Editing a minibinder against a mycobacterial WXG100 protein

The target is a WXG100 family type VII secretion target from Mycobacterium.

Target sequence: MSSIKLTPEQLRAEQRIALNNIERVQAIAASIANKAQGIVGSWDGPARIAAQKSIAEIADGLNKVSTNQIVIADWLGKLASERQDIV

Starting binder: DDEDEEEFKDLGILFLEALAILASSYNHPLSISLSAFVAEVKKQNTPPSEVEKVLVNALKTYLEETEDDDDEDDKKLRKGIANFAKFLEEQ

Structure prediction before any mutation:
Amino acid sequence: MSSIKLTPEQLRAEQRIALNNIERVQAIAASIANKAQGIVGSWDGPARIAAQKSIAEIADGLNKVSTNQIVIADWLGKLASERQDIV
Amino acid sequence: DDEDEEEFKDLGILFLEALAILASSYNHPLSISLSAFVAEVKKQNTPPSEVEKVLVNALKTYLEETEDDDDEDDKKLRKGIANFAKFLEEQ
């Protein structure tokens, strides 16, 4: 998309999408962690422990990757403001 | 136990939703295909085994067809995804 410039309104719309995705990812990560605890009794001993660690790492990683989206959302807002000033 | 399979299916759906969002940041077609599959699963009684098969394939496709960056958090996430995919194949 570097060859096509977005309007300030389009950039703020992308910012809202990014912020909404952050909220969705964090909610999904919490649900994954909670659901995995409820499944504990259906898995075998050592396999259960390994699976729980993998799921916890994924949930933690989802939260941390979503935090990086805050930087992108901030940049979108700043770019929208810069283009608003030209108009 | 049938109850355990349905709980595993619910967990699988959550993972598919997360992968769809992650893939969207790379503009990868997995985001669209997974979102469509999840919507279908919510409308119909898709077997848990089919959800698991799609999940394993989606985890692998994400790792193979998206580039990691230099972000340490992304590397940890990808390692967790790889370990989980391996666990599911061994079960």
């Amino acid at each position: 998309m570097s060859s096509i410039k977005l309007t300030p309104e389009q950039l703020r719309a992308e910012q809202r999408i990014a912020l909404n995705n952050i909220e969705r990812v964090q909610a999904i990560a919490a649900s994954i962690a909670n659901k995995a605890q409820g499944i504990v009794g259906s898995w075998d001993g050592p396999a259960r422990i390994a699976a729980q660690k993998s799921i916890a790492e994924i949930a933690d990683g989802l939260n941390k990757v979503s935090t990086n989206q805050i930087v992108i959302a901030d940049w979108l807002g700043k770019l929208a403001s810069e283009r608003q000033d030209i108009v | 136990d049938d109850e355990d399979e349905e709980e595993f299916k619910d967990l699988g759906i959550l993972f598919l939703e997360a992968l769809a969002i992650l893939a969207s940041s790379y503009n990868h077609p997995l985001s669209i295909s997974l979102s469509a599959f999840v919507a279908e699963v919510k409308k119909q009684n898709t077997p848990p085994s089919e959800v698991e098969k799609v999940l394993v394939n989606a985890l692998k496709t994400y790792l193979e067809e998206t580039e990691d960056d230099d972000d340490e958090d992304d590397k940890k996430l990808r390692k967790g995804i790889a370990n989980f995919a391996k666990f599911l194949e061994e079960q």

All structures and binding effects described here are computed, not measured.

Trial 1. What does p.Leu14Phe do to the starting binder, the first reference?

Prediction: The modelled interface deteriorates. Leu14, in the binder's first helix, rests against target Ser31 and Ile32. The phenylalanine variant has no reliable placement, so crowding by the ring is only a possible explanation.

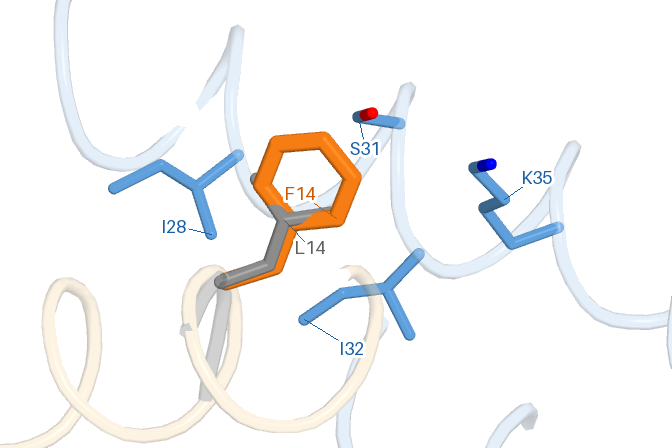
The p.Leu14Phe edit near target Ile28, Ser31, Ile32 and Lys35, with the old side chain gray, the new one orange and target residues blue. Only one of the repeated predictions is pictured each time, with dashes for its possible hydrogen bonds; the text follows the consensus of the predictions, so the two can differ.

Trial 2. How does p.Leu22Met, further along that helix, compare?

Prediction: It is predicted to be neutral. Leucine touches target Leu62, whereas the flexible methionine reaches Val25, Val65 and Ser66. One largely nonpolar contact surface seems to replace another, and the reference stays.

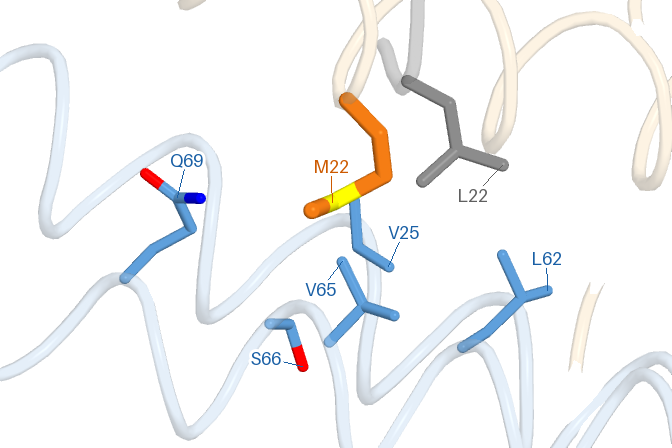
The p.Leu22Met edit with target Val25, Leu62, Val65, Ser66 and Gln69.

Trial 3. What follows from p.Leu77Val in the binder's fourth helix?

Prediction: Predicted affinity falls. Leu77 lies against target Ile58 and Gly61, where the lack of a side chain leaves room for a neighbour. Valine may be too short to fill that space, although its pose is too uncertain to tell.

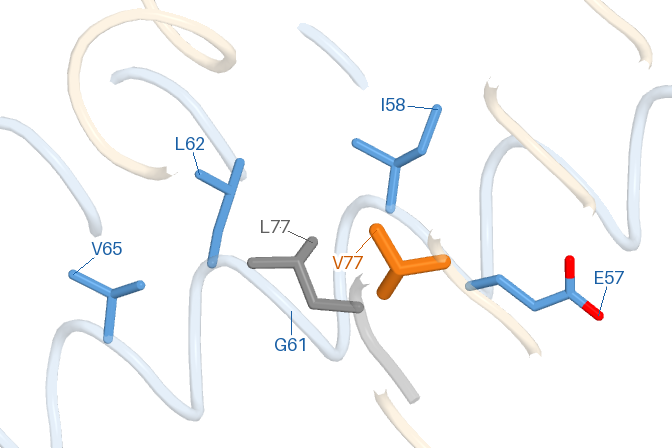
The p.Leu77Val edit with target Glu57, Ile58, Gly61, Leu62 and Val65.

Trial 4. What is the effect of p.Gly80Ala, one turn along?

Prediction: The modelled interface improves. Glycine only grazes target Ser54, Glu57 and Ile58, while alanine settles against Glu57 and Ile58. Its methyl group probably fills a small gap and may also steady the helix. This design becomes the reference.

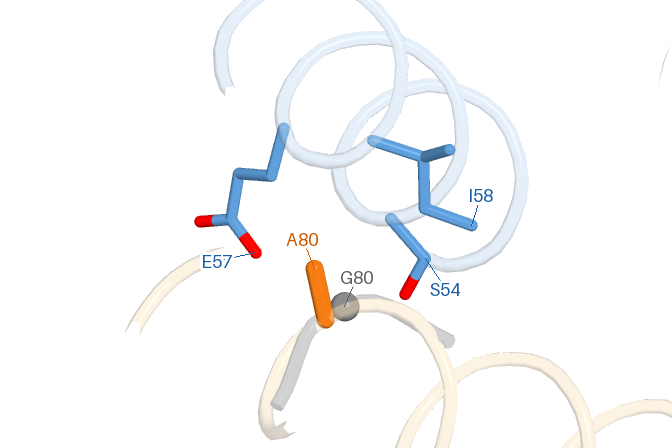
The p.Gly80Ala edit with target Ser54, Glu57 and Ile58.

Trial 5. How does the binder fare with p.Asp4Asn+p.Leu22Ile?

Prediction: The pair is a predicted loss. Near the binder's N terminus, residue 4 trades contact with target Gly41 for a hydrogen bond to Ser42. Ile22 still touches target Leu62, but binder Leu11 loses target Lys35. Neither edit can be singled out as the cause.

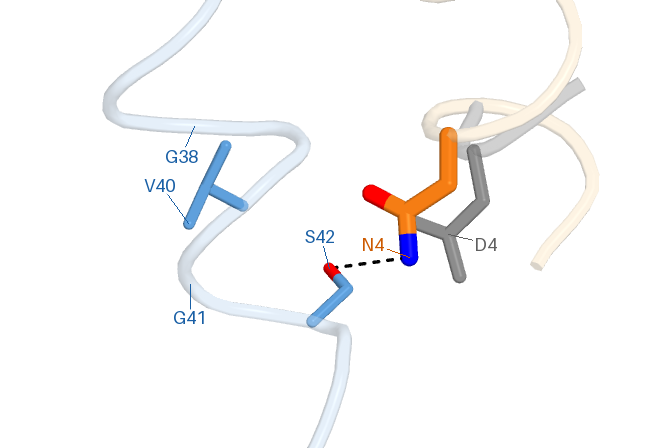
The p.Asp4Asn edit with target Gly38, Val40, Gly41 and Ser42.

Trial 6. What happens with p.Leu77Ile?

Prediction: Predicted affinity falls sharply. In the reference, Leu77 nestles among target Ile58, Gly61, Leu62 and Val65; with its isomer, no dependable pose emerges. Isoleucine, like valine, branches next to the backbone, suggesting that shape matters here as well as hydrophobicity.

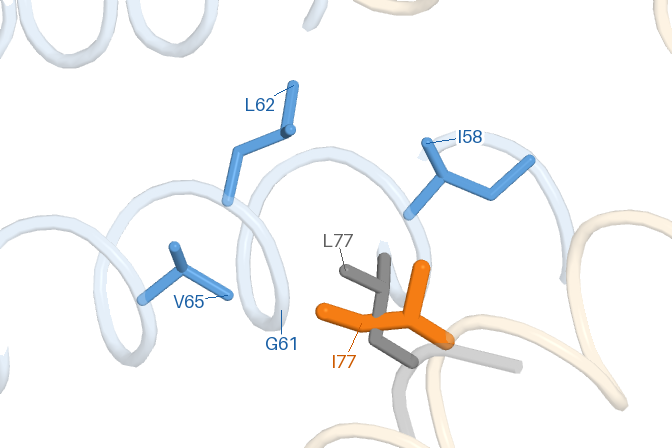
The p.Leu77Ile edit with target Ile58, Gly61, Leu62 and Val65.

Trial 7. What does p.Asp10Glu+p.Leu14Asp do?

Prediction: Predicted affinity is essentially unchanged. Residue 10 gives up its salt bridge to target Lys35 but still touches it. Asp14 takes over that bridge, keeps leucine's contacts with target Ile28 and Ile32, and hydrogen bonds to Ser31. These polar interactions plausibly offset the loss of a hydrophobic side chain. The reference stays.

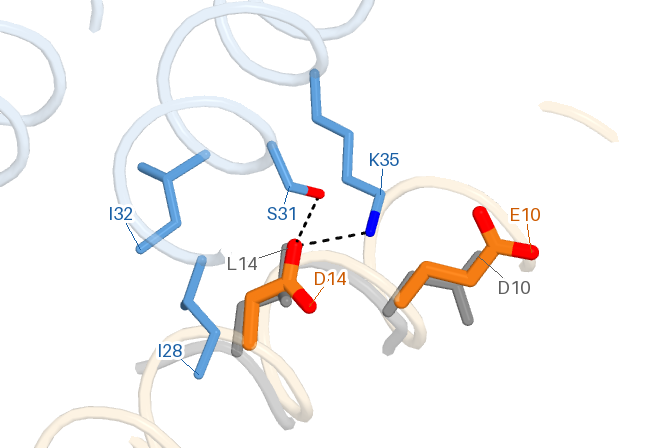
The p.Asp10Glu+p.Leu14Asp edits with target Ile28, Ser31, Ile32 and Lys35.

Trial 8. How does p.Phe87Tyr, near the binder's C terminus, turn out?

Prediction: This variant is predicted to bind more weakly. Phenylalanine meets target Trp43, Ala47 and Ala51, but tyrosine retains only Ala51. Binder Leu77 also loses target Val65, and binder Phe84 loses Ser54. The hydroxyl may suit this nonpolar patch poorly and shift the helix.

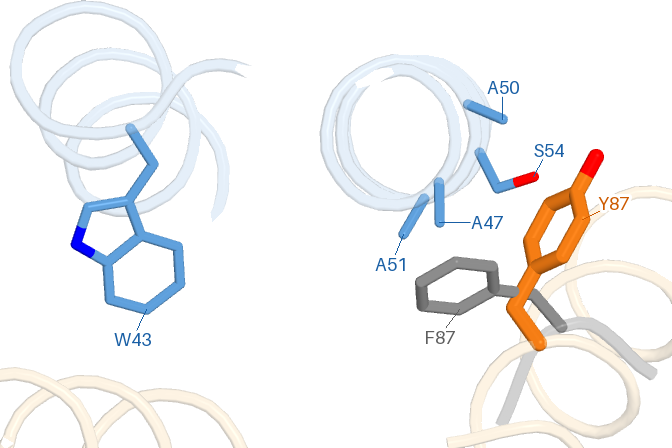
The p.Phe87Tyr edit with target Trp43, Ala47, Ala50, Ala51 and Ser54.

Trial 9. What comes of p.Glu7Ile+p.Asp10Glu?

Prediction: The modelled interface holds about level. Glu7, in the first helix, only brushes the target in this reference, whereas isoleucine lies against target Gly38 and Ile39. Glu10 preserves the salt bridge to target Lys35. The added packing brings no evident benefit, and neither edit is kept.

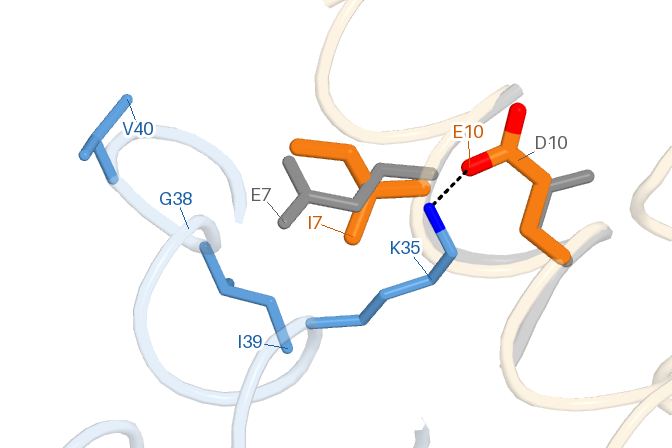
The p.Glu7Ile+p.Asp10Glu edits with target Lys35, Gly38, Ile39 and Val40.

Trial 10. What about p.Leu63Val+p.Ala82Lys, in the third and fourth helices?

Prediction: The pair is a predicted gain and is carried into the reference. Neither position touches the target consistently, before or after, so contacts do not explain the result. An effect on the binder's own fold is conceivable.

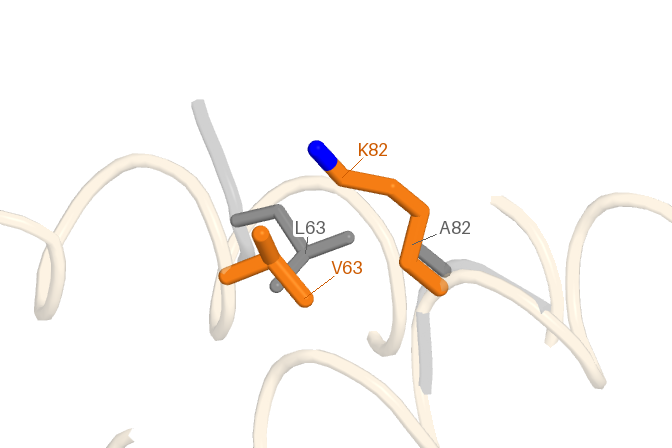
The p.Leu63Val+p.Ala82Lys edits, with no target residue close enough to be drawn.

Trial 11. How does p.Glu7Lys+p.Leu77Tyr compare with the reference?

Prediction: It is predicted to be strongly deleterious, and the pose is unreliable. In this reference Glu7 forms a salt bridge with target Lys35, which a lysine could instead repel. Tyrosine may also be too bulky for Leu77's place beside target Gly61. Their separate effects are unknown.

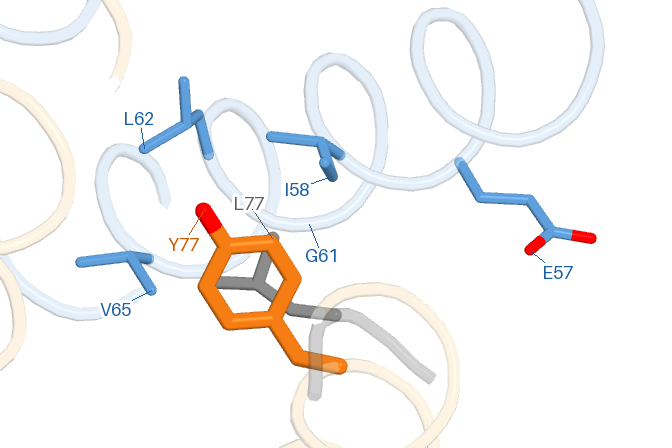
The p.Leu77Tyr edit with target Glu57, Ile58, Gly61, Leu62 and Val65.

Trial 12. What results from p.Asp2Glu+p.Leu22Ile+p.Asp70Ile?

Prediction: The modelled interface deteriorates markedly. Residue 2 and loop residue 70 make no lasting target contact in either form, and Ile22 keeps target Leu62. Binder Asp73 loses its hydrogen bond to target Asn68, though that hardly explains so large a drop. Both trials with Ile22 lose ground, but neither isolates it.

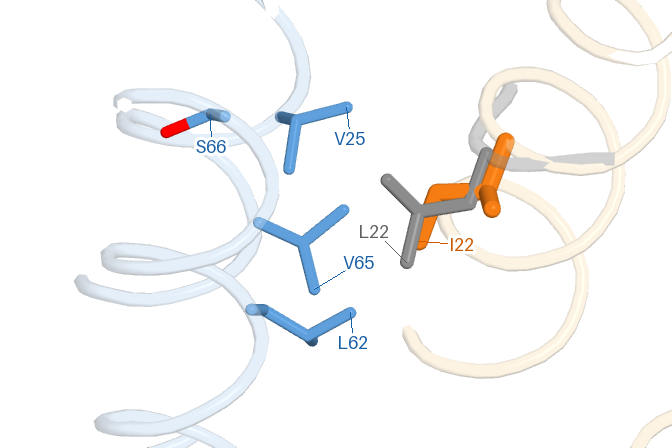
The p.Leu22Ile edit with target Val25, Leu62, Val65 and Ser66.

Trial 13. What is the outcome of p.Asp4Asn+p.Glu7Ile+p.Asp70Ile?

Prediction: Predicted affinity falls. Residue 4, formerly just skimming target Ser42, now hydrogen bonds to the Val40 backbone and touches Trp43. Ile7 exchanges the salt bridge to target Lys35 for packing against Gly38 and Ile39, while Ile70 stays clear. Binder Phe15, Leu22 and Phe87 lose target Ile55, Leu62 and Ala47 respectively, which may outweigh the new contacts.

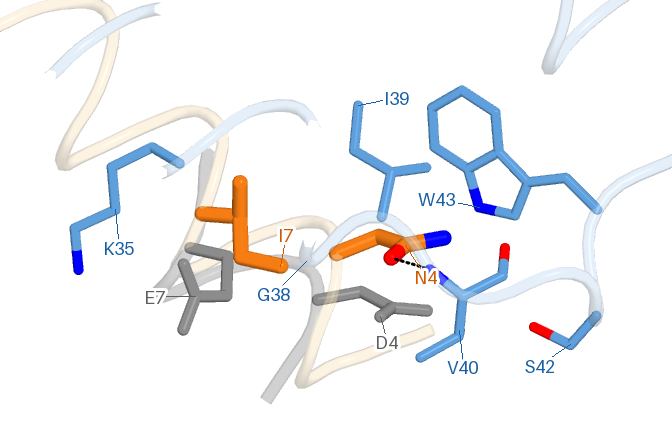
The p.Asp4Asn+p.Glu7Ile edits with target Lys35, Gly38, Ile39, Val40, Ser42 and Trp43, the old binder laid onto the new pose.

Trial 14. How does p.Tyr26Met+p.Leu77Tyr fare?

Prediction: It is a large predicted loss. At the end of the first helix, Met26 drops tyrosine's faint contact with target Val65. Tyr77 hydrogen bonds to target Asp60 and still touches Gly61, but gives up Ile58, Leu62 and Val65. Binder Ile21 shifts away from target Asn21 and Arg24. Lost hydrophobic packing at 77 is a likely contributor, consistent with trial 11.

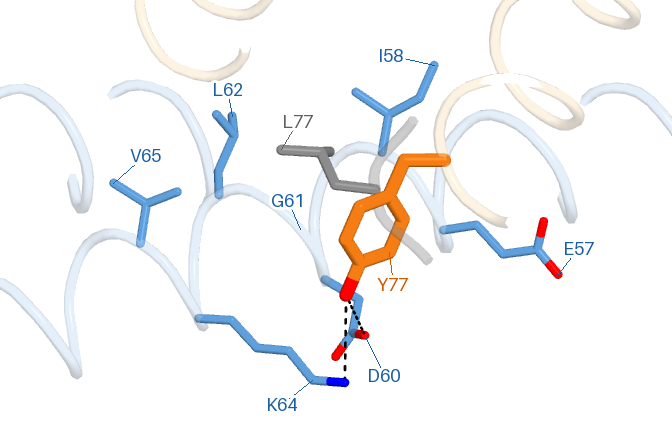
The p.Leu77Tyr edit with target Glu57, Ile58, Asp60, Gly61, Leu62, Lys64 and Val65.

Trial 15. What does p.Glu7Ile+p.Asp73Lys+p.Ile81Ala bring?

Prediction: The design is predicted to bind more weakly. Ile7 touches target Ile39 but cannot bridge to Lys35. In the fourth helix, Lys73 reaches target Val65, loses aspartate's hydrogen bond to Asn68 and puts a positive charge beside Lys64. Ala81 no longer reaches target Ile58. Either fourth-helix edit could account for the decline.

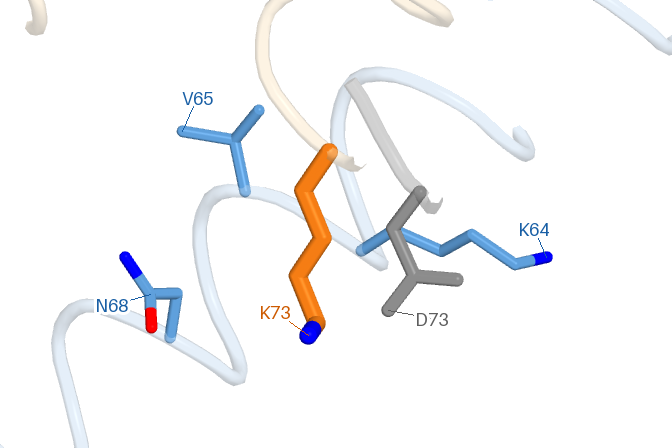
The p.Asp73Lys edit with target Lys64, Val65 and Asn68.

Trial 16. What is the effect of p.Leu11Ile+p.Asn83Thr?

Prediction: The combination is predicted to be deleterious. Leu11 touches target Ile32 and Ile39, whereas isoleucine keeps Ile39 and swaps Ile32 for Lys35. Residue 83 only grazes target Ser54 either way, so poorer hydrophobic packing at 11 is the likelier, though unproven, cause.

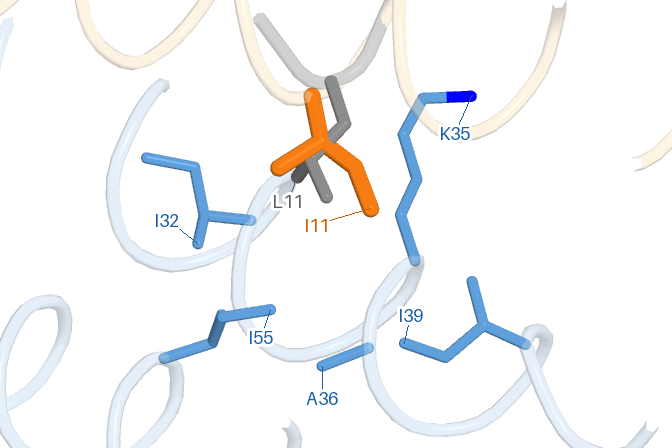
The p.Leu11Ile edit with target Ile32, Lys35, Ala36, Ile39 and Ile55.

Trial 17. What happens with p.Glu7Ile+p.Phe15Thr+p.Asp70Ile?

Prediction: Predicted affinity rises, and this becomes the reference. Ile7 replaces the salt bridge with packing against target Lys35 and Ile39, and Ile70 remains out of contact. Phe15 spans target Ile32, Ile55 and Ile58, while the smaller threonine keeps only Ile58. Binder Phe8 gains target Ile39 and Ala51, so removing bulk may let the first helix reseat. Ile7 and Ile70 also appear in trial 13, which hints that Thr15 matters, but no variant tests it alone.

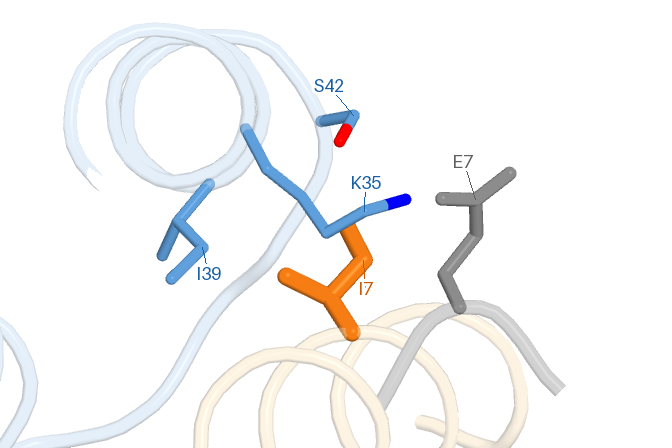
The p.Glu7Ile edit with target Lys35, Ile39 and Ser42.

The best design overall carries p.Glu7Ile+p.Phe15Thr+p.Leu63Val+p.Asp70Ile+p.Gly80Ala+p.Ala82Lys. It is predicted to bind far more tightly than the starting binder, with a confidently modelled interface.

Final binder: DDEDEEIFKDLGILTLEALAILASSYNHPLSISLSAFVAEVKKQNTPPSEVEKVLVNALKTYVEETEDDIDEDDKKLRKAIKNFAKFLEEQ

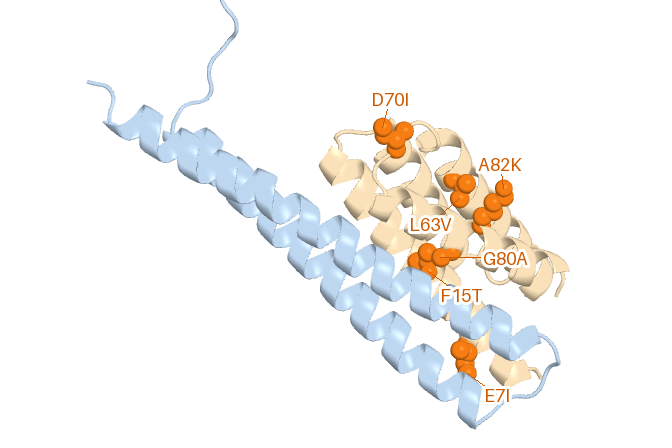
The final complex, with the target pale blue, the binder pale orange and side chains that differ from the start as orange spheres.

The predictions favor a mostly hydrophobic face built from the binder's first and fourth helices. In the fourth, they favor leucine at 77 against target Ile58, Gly61, Leu62 and Val65, alanine at 80, and phenylalanine at 87 over target Ala47 and Ala51. Binder Ile81 and Phe84 also cover target Ile58. In the first, nonpolar Ile7, Phe8, Leu11 and Leu14 line the target stretch from Ile28 to Ile39, with a small threonine at 15 and leucine at 22, where methionine is tolerated. At the edges, the favored designs keep an acid near target Lys35 and binder Asp73 beside target Lys64 and Asn68.

The predictions argue against valine or isoleucine at 77, phenylalanine at 14 and tyrosine at 87. Less certainly, since they appear only in combinations, they disfavor tyrosine at 77, isoleucine at 11 or 22, asparagine at 4, lysine at 7 or 73, and alanine at 81.